Designing a minibinder for an XRE family transcriptional regulator

A lone tryptophan sits in a helix at the binding site of this target, an XRE family transcriptional regulator from the Terrabacteria group. Around it lie hydrophobic side chains and loops with backbone available for hydrogen bonding.

Target sequence, possibly a single domain: MQFDRNDENYVYGFIGKNVRKYRKAKGLTQAKLAEKANYSKQFISNIENNVHQTFSIGTLWRLSLILEVDMYKLCIEEKKEDEYEEMY

Starting binder, 94 residues: SKEAEYLKSFLTNLGNLDIDALFLADEMADKSPEFKKLAKEIRKAKPKERQKLLVSFIKEINKEFSFEERDKIFDKIDERALKLAIKKLKELNQ

This is the structural model for those sequences.
């Protein structure tokens, strides 16, 4: 199933890409991240692949702690990070 | 309490940032003029704009609150979401 790049849930897409990026940077498998977060591997996979998976702000916070990244950085497009800071 | 633990786990896996943005707006509106402005905008925004406003809200929270304060804020949002889910399940089963 394909997601629409312009759809109303675009922030979920950024989060998925960033979770994958920071997970790989820490050398974690999806299974290991899931274990640390107390979620299923499938839930993590669905988040990373933006496969119609919603989740709570508490889940986002927990992932940010495990990945050791500021929570808001998970929510933004990587190459616009500097521009975002000037925009709010 | 097993039922409560199950429901909490279920809601955590099935949570929704759009709904949580509304809870966050309600929880934080009185914390500063900037949060009050963001909360007003979130309540009237369409989903795409609400997500953008949520990111701004998260950035402001990260700027204004310590780790421990942020942990409490997000725990309270999860608590609100759990209470709503329990209310809705009760309504469906009446």
């Amino acid at each position: 199933m394909q997601f629409d790049r312009n759809d109303e849930n675009y922030v979920y897409g950024f989060i998925g890409k960033n979770v994958r990026k920071y997970r790989k940077a820490k050398g974690l498998t999806q299974a290991k991240l899931a274990e640390k977060a107390n979620y299923s591997k499938q839930f993590i996979s669905n988040i990373e692949n933006n496969v119609h998976q919603t989740f709570s702000i508490g889940t986002l916070w927990r992932l940010s702690l495990i990945l050791e990244v500021d929570m808001y950085k998970l929510c933004i497009e990587e190459k616009k990070e500097d521009e975002y800071e000037e925009m709010y | 309490s097993k039922e409560a633990e199950y429901l909490k786990s279920f809601l955590t896996n099935l949570g929704n940032l759009d709904i949580d943005a509304l809870f966050l707006a309600d929880e934080m509106a009185d914390k500063s003029p900037e949060f009050k402005k963001l909360a007003k905008e979130i309540r009237k925004a369409k989903p795409k704009e609400r997500q953008k406003l949520l990111v701004s809200f998260i950035k402001e929270i990260n700027k204004e609150f310590s780790f421990e304060e942020r942990d409490k804020i997000f725990d309270k949002i999860d608590e609100r979401a759990l209470k709503l889910a329990i209310k809705k399940l009760k309504e469906l089963n009446q």

All structures and outcomes here are computed, so real binding may differ. Every swap is in the binder, and each trial is built on the running best and compared with it.

Trial 1. Q: Do Asp71→Gln and Phe74→Tyr make a stronger binder, a weaker one or no change? A: A stronger one, as predicted. In helix 5, Gln71 lies against target Trp61, where aspartate made a hydrogen bond. Tyr74 keeps the aromatic contacts with target Ile57, Trp61 and Met71. Neither swap can be credited alone, and both carry forward.

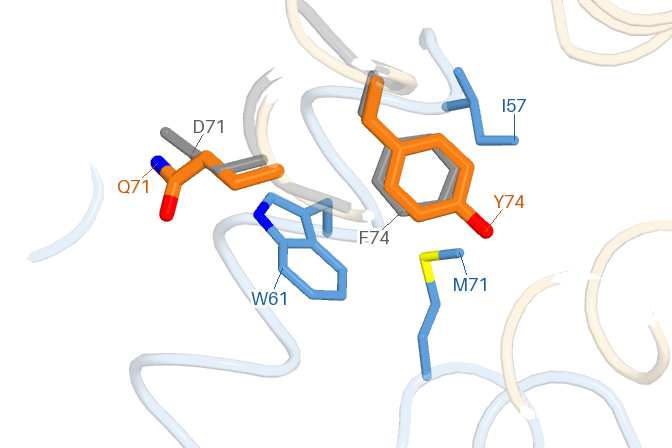
Phe74→Tyr and Asp71→Gln beside target Ile57, Trp61 and Met71, with old side chains gray, new ones orange and target residues blue. Only one of the repeated predictions is pictured each time, with dashes for its possible hydrogen bonds; the discussion ignores those that don't recur across predictions.

Trial 2. Q: How does a variant with Leu24→Met, Lys48→Glu, Val55→Ala and Gln71→Arg compare with the running best? A: It probably underperforms by far, and cannot be placed reliably on the target. Val55, in helix 4, touched target Val11, Tyr72 and Cys75, which alanine may be too small to reach. The other swaps could contribute.

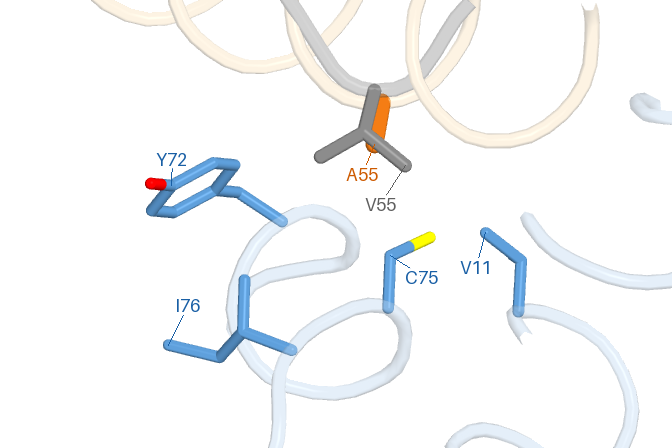
Val55→Ala, overlaid on the earlier pose, near target Val11, Tyr72, Cys75 and Ile76.

Trial 3. Q: Asp18→Pro and Phe67→Leu would impair recognition of the target. True? A: True, and severely, in the prediction. Leu67 keeps target Trp61 but loses Leu65. The binder shifts, and its Leu17 loses a backbone bond to target Phe55. Position 18 hardly meets the target, but proline may distort helix 2.

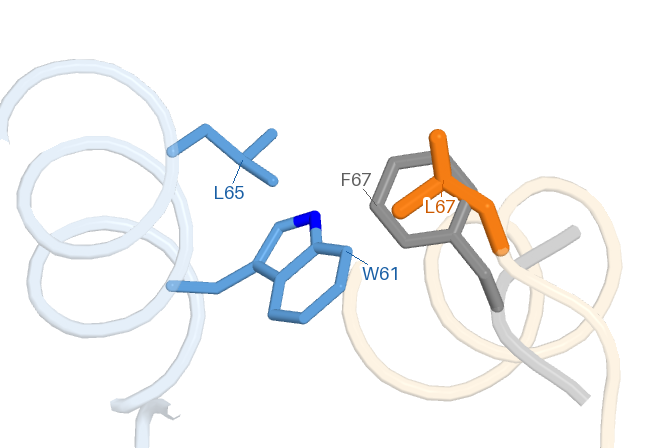
Phe67→Leu beside target Trp61 and Leu65.

Trial 4. Q: Which way does affinity move with Asp20→Thr and Lys52→His? A: Sharply downward, as modelled, with no dependable pose. Asp20, in helix 2, hydrogen-bonded to the backbone of target Ile57, whereas Lys52 only grazed target Val11. Losing the carboxylate is the likelier cause.

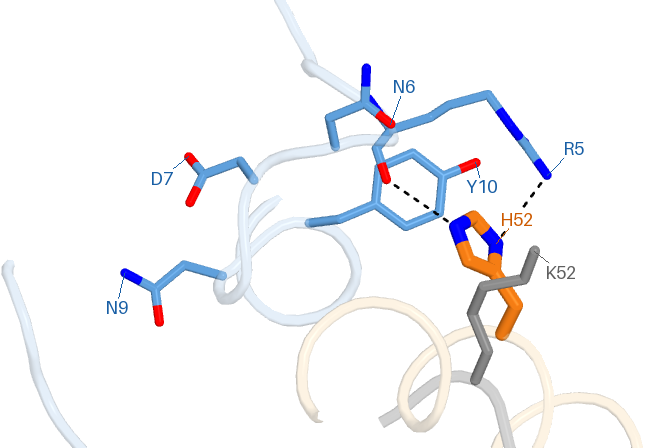
Lys52→His near target Arg5, Asn6, Asp7, Asn9 and Tyr10.

Trial 5. Q: For Asp18→Asn with Val55→Ile, what is the direction of any change in binding? A: Essentially none is predicted. Asn18 stays peripheral, and Ile55 keeps target Val11 and Cys75 while losing Tyr72. The extra methylene seems tolerated, but neither swap is kept.

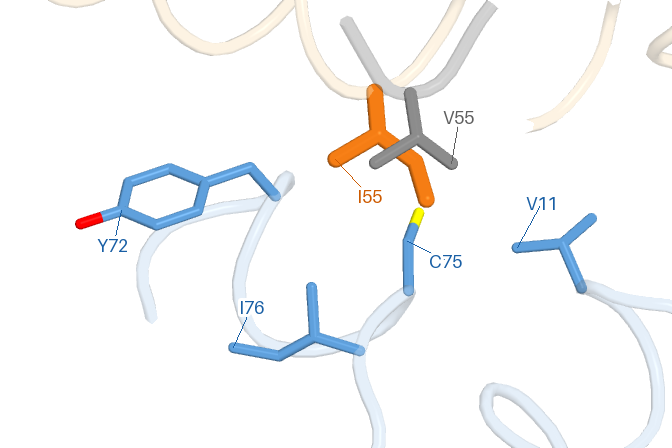
Val55→Ile among target Val11, Tyr72, Cys75 and Ile76.

Trial 6. Q: Where do Asn13→Glu, Leu14→Gly, Gln51→Ile and Asn62→Gln belong: stronger, weaker or unchanged? A: Stronger, by prediction. In the loop after helix 1, Asn13 only skimmed the target. Glu13 reaches target Tyr39 and Phe43 and hydrogen-bonds to Ser40. Gly14 adds a backbone bond to target Ser56, perhaps through glycine's flexibility. In helix 4, Ile51 keeps target Val11 and Tyr12, while Gln62 retains a hydrogen bond to target Asp70 and adds contact with Tyr72. All four carry forward.

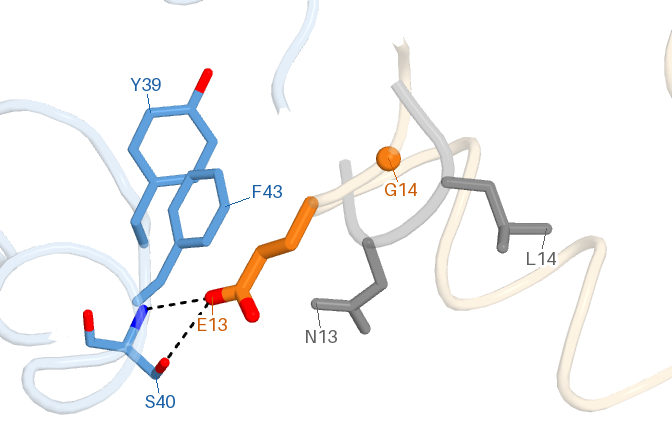
Asn13→Glu and Leu14→Gly near target Tyr39, Ser40 and Phe43.

Trial 7. Q: How do Glu13→Met, Gly15→Asp, Val55→Ile and Gln71→Thr fare against the running best? A: They probably underperform it. The binder shifts, Met13 gives up target Ser40, and binder residues 14 to 17 lose their backbone pairing with target Phe55 and Ser56. Ile55 was tolerated earlier and Thr71 still bonds to target Trp61, which points toward the loop swaps.

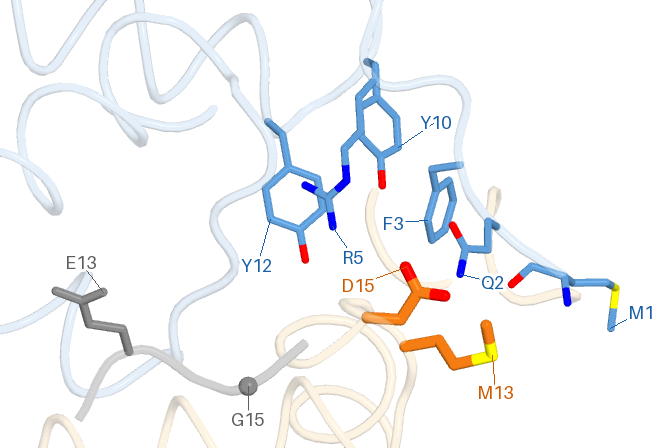
Gly15→Asp and Glu13→Met near target Gln2, Phe3 and Tyr12, with the old binder overlaid on the new pose.

Trial 8. Q: Ile42→Thr, Lys48→Tyr and Lys52→Leu would impair recognition. True? A: Not true; predicted recognition stays about steady. Both lysines were marginal contacts. Tyr48 now meets target Asn6, Asp7 and Glu8, and Leu52 meets target Val11 and Phe14, while Thr42 stays off the interface. Binder Ile58 loses target Ile57, possibly offsetting those gains. The variant is set aside.

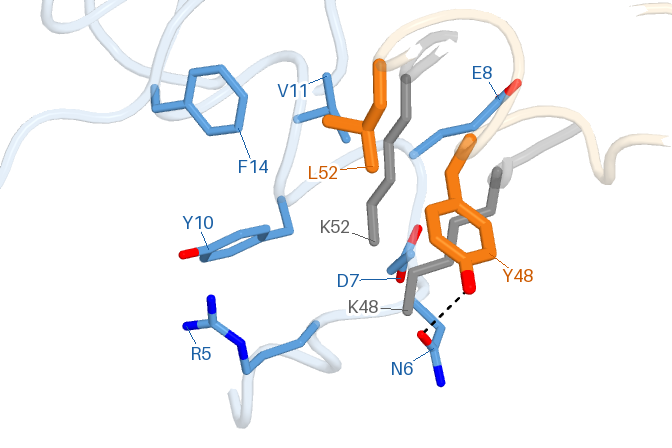
Lys48→Tyr and Lys52→Leu near target Asn6, Asp7, Glu8, Val11 and Phe14.

Trial 9. Q: Where does affinity go with Gly15→Leu, Asp20→Glu, Pro47→Arg and Gln71→Leu? A: Far downward, in the model. Leu15 loses glycine's backbone bonds to target Thr54 and Phe55, and binder Glu13 lets go of target Ser40. Leu71 cannot hydrogen-bond to target Trp61. Glu20 preserves the bond to target Ile57, and Arg47 makes no lasting contact. A side chain at 15 may disrupt the loop.

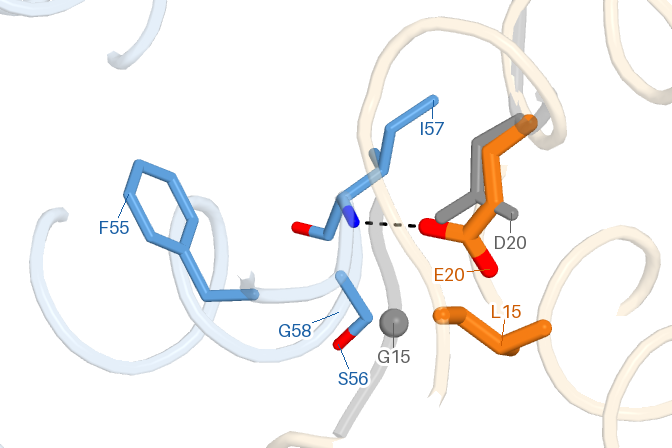
Asp20→Glu and Gly15→Leu beside target Phe55, Ser56, Ile57 and Gly58.

Trial 10. Q: In which direction, if any, do Leu17→Met and Tyr74→Arg change binding? A: Downward: predicted binding deteriorates greatly. Met17 keeps most of leucine's contacts. Arg74 loses target Ile57 and Met71 and brings positive charge near target Arg62, so it seems the poorer fit.

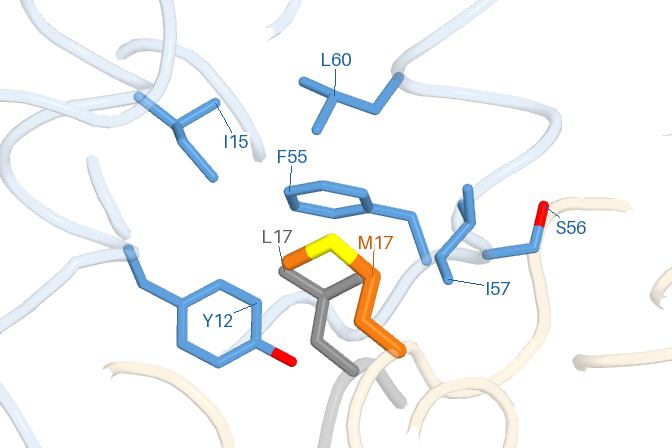
Leu17→Met among target Tyr12, Ile15, Phe55, Ser56, Ile57 and Leu60.

Trial 11. Q: Is the binder stronger, weaker or unchanged with Asn16→Phe, Asp20→Lys, Arg70→Gln and Gln71→Arg? A: Much weaker, as computed, with no trustworthy placement. The old residues engaged target Phe55, Ile57 and Trp61. Lysine cannot accept a backbone hydrogen bond as Asp20 can, though that is only one possible cause.

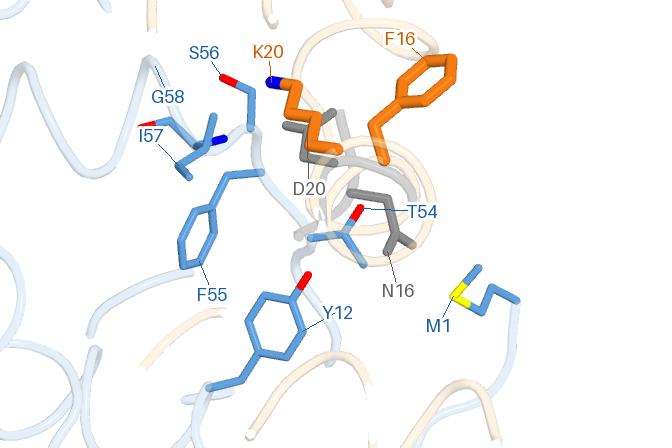
Asn16→Phe and Asp20→Lys, overlaid on the earlier pose, near target Thr54, Phe55, Ser56 and Ile57.

Trial 12. Q: How does the combination of Ile42→Thr, Lys48→Tyr and Phe67→Leu measure up? A: It probably outperforms the running best. Tyr48 now rests against target Tyr10 and forms a backbone hydrogen bond with it. Leu67 retains target Trp61 without Leu65, and Thr42 remains off the interface. The first two swaps brought no gain alongside Leu52, so the combination seems to matter. Leucine's success here also makes proline the likelier culprit in trial 3. All three carry forward.

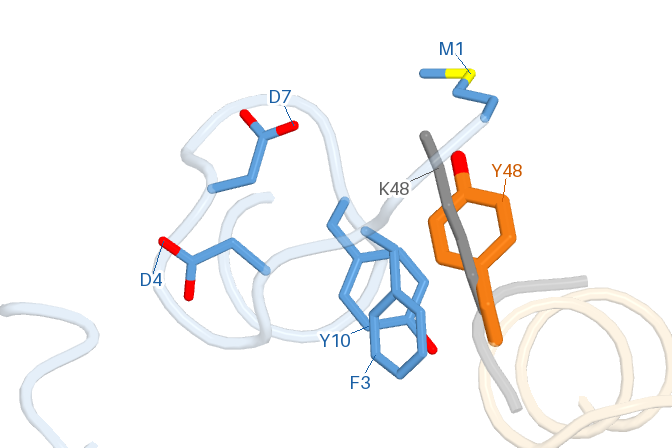
Lys48→Tyr near target Phe3, Asp4, Asp7 and Tyr10.

Trial 13. Q: Gly14→Pro, Asp18→Glu and Tyr74→Met would impair recognition. True? A: True, according to the prediction. Pro14 keeps the backbone bond to target Ser56, but neighboring Glu13 loses target Ser40 and Phe43. Glu18 approaches the like-charged target Glu8. Met74 keeps tyrosine's partners, so the loop change or the repulsion may be responsible.

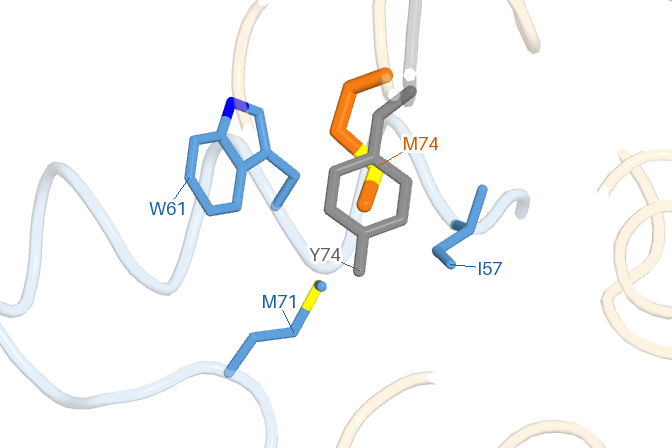
Tyr74→Met beside target Ile57, Trp61 and Met71.

Trial 14. Q: Which direction does affinity take with Leu17→Ser and Ile58→Thr? A: Steeply downward, as predicted. Ser17 keeps a backbone bond but loses leucine's packing against target Tyr12, Phe55 and Ile57. Thr58, in helix 4, retains target Met71 but loses Ile57 and Tyr72. These smaller polar residues probably leave hydrophobic surface uncovered.

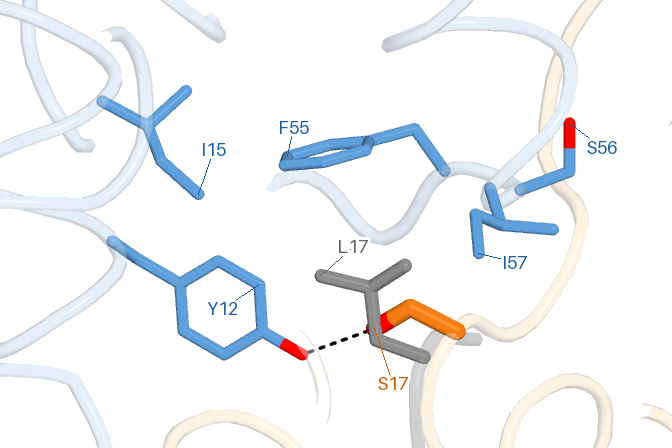
Leu17→Ser near target Tyr12, Ile15, Phe55, Ser56 and Ile57.

Trial 15. Q: For Glu13→Asp, Leu17→Arg, Gln62→Phe and Ile77→Leu, does binding change, and which way? A: Predicted binding deteriorates badly, and no reliable pose emerges. Arg17 would put charge into leucine's hydrophobic niche, Asp13 may fall short of target Ser40, and Phe62's ring cannot hydrogen-bond to target Asp70. Leu77 conservatively replaces a contact with target Ile57. The causes cannot be separated.

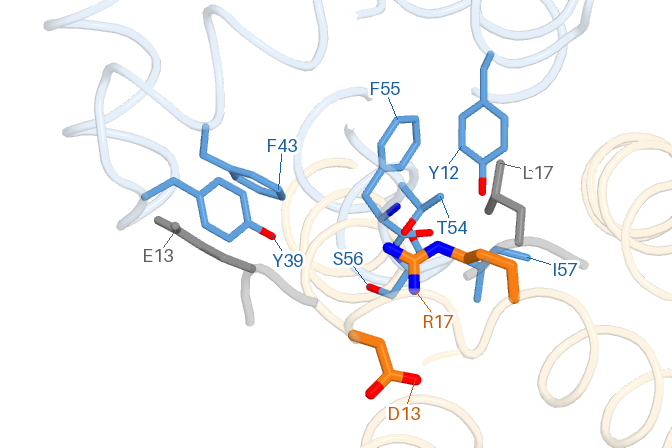
Leu17→Arg and Glu13→Asp, overlaid on the earlier pose, near target Tyr12, Tyr39, Phe43, Phe55 and Ile57.

Trial 16. Q: Stronger, weaker or no change for Glu13→Arg, Leu17→Phe and Arg70→Leu? A: Much weaker, in the model. Phe17 reaches further, to target Ile15 and Leu60, but binder residues 14, 15 and 17 lose backbone bonds. Arg13 leaves target Ser40 for Thr54, while Leu70 keeps target Trp61. Added hydrophobic contact apparently cannot make up for a displaced loop.

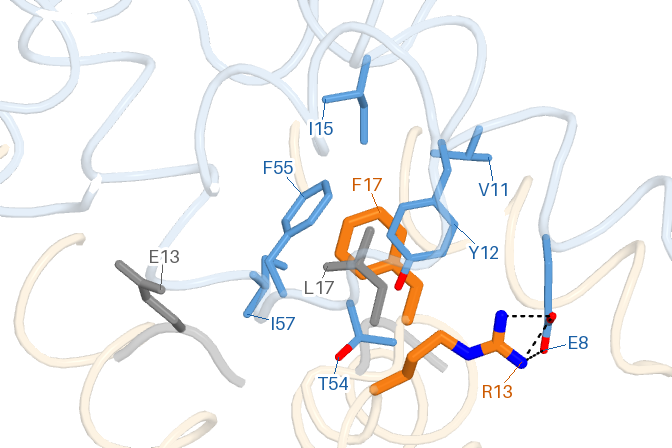
Leu17→Phe and Glu13→Arg near target Tyr12, Ile15, Thr54, Phe55 and Ile57.

Trial 17. Q: How do Glu13→Arg and Gln71→Arg compare with the running best? A: They probably underperform it. Arg13 trades target Tyr39, Ser40 and Phe43 for a backbone hydrogen bond to Gln53. Arg71 still touches target Trp61 but loses the hydrogen bond. Either loss could matter.

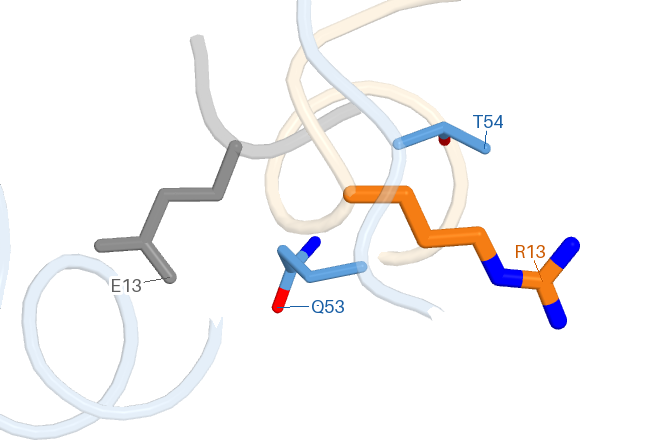
Glu13→Arg near target Gln53 and Thr54, with the old binder overlaid on the new pose.

Trial 18. Q: Gly14→Val, Gln62→Glu, Gln71→Asp and Ile86→Leu would impair recognition. True? A: True; a large impairment is predicted. Val14 loses the backbone bond to target Ser56, and Glu62 replaces a hydrogen bond to target Asp70 with likely repulsion. Asp71 still bonds to target Trp61 and Leu86 is off the interface, so the first two swaps look more responsible.

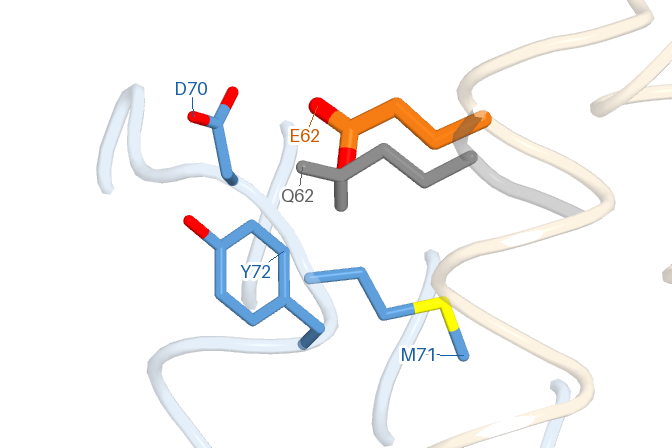
Gln62→Glu beside target Asp70, Met71 and Tyr72.

The best design overall comes from trial 12 and carries the swaps of trials 1, 6 and 12. It is predicted to bind far better than the start, with a confidently modelled interface.

Final binder: SKEAEYLKSFLTEGGNLDIDALFLADEMADKSPEFKKLAKETRKAKPYERIKLLVSFIKEIQKEFSLEERQKIYDKIDERALKLAIKKLKELNQ

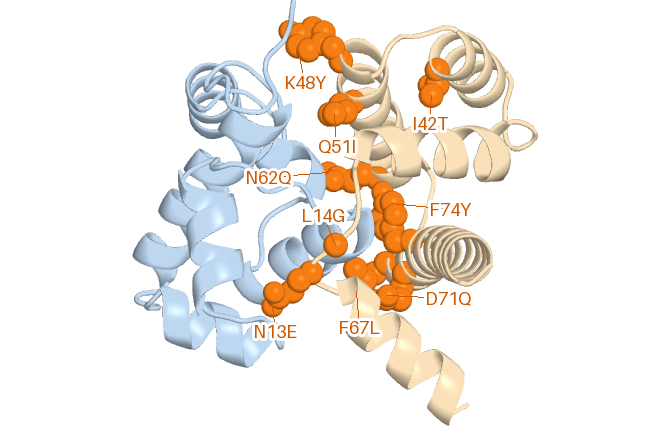
The final complex, with the target pale blue, the binder pale orange and side chains that differ from the start as orange spheres.

The predictions favor a binder loop that pairs with the backbone of target Thr54 to Ser56, with glycines at 14 and 15 and Glu13 reaching target Ser40. They favor leucine at 17 against target Tyr12, Phe55 and Ile57, and a carboxylate at 20 for the Ile57 backbone.

Along helix 4, the preferred design sets Tyr48 against target Tyr10, branched hydrophobic residues at 51, 55 and 58 across target Val11, Ile57 and Tyr72, and a neutral amide at 62 beside target Asp70. Helix 5 surrounds target Trp61 with Leu67, Arg70, Gln71 and an aromatic ring at 74.

The predictions argue against replacing the loop glycines, putting proline at 18, making 17 or 58 polar, or placing like charges near target Arg62 and Asp70. Since swaps always came in groups, each preference remains an inference.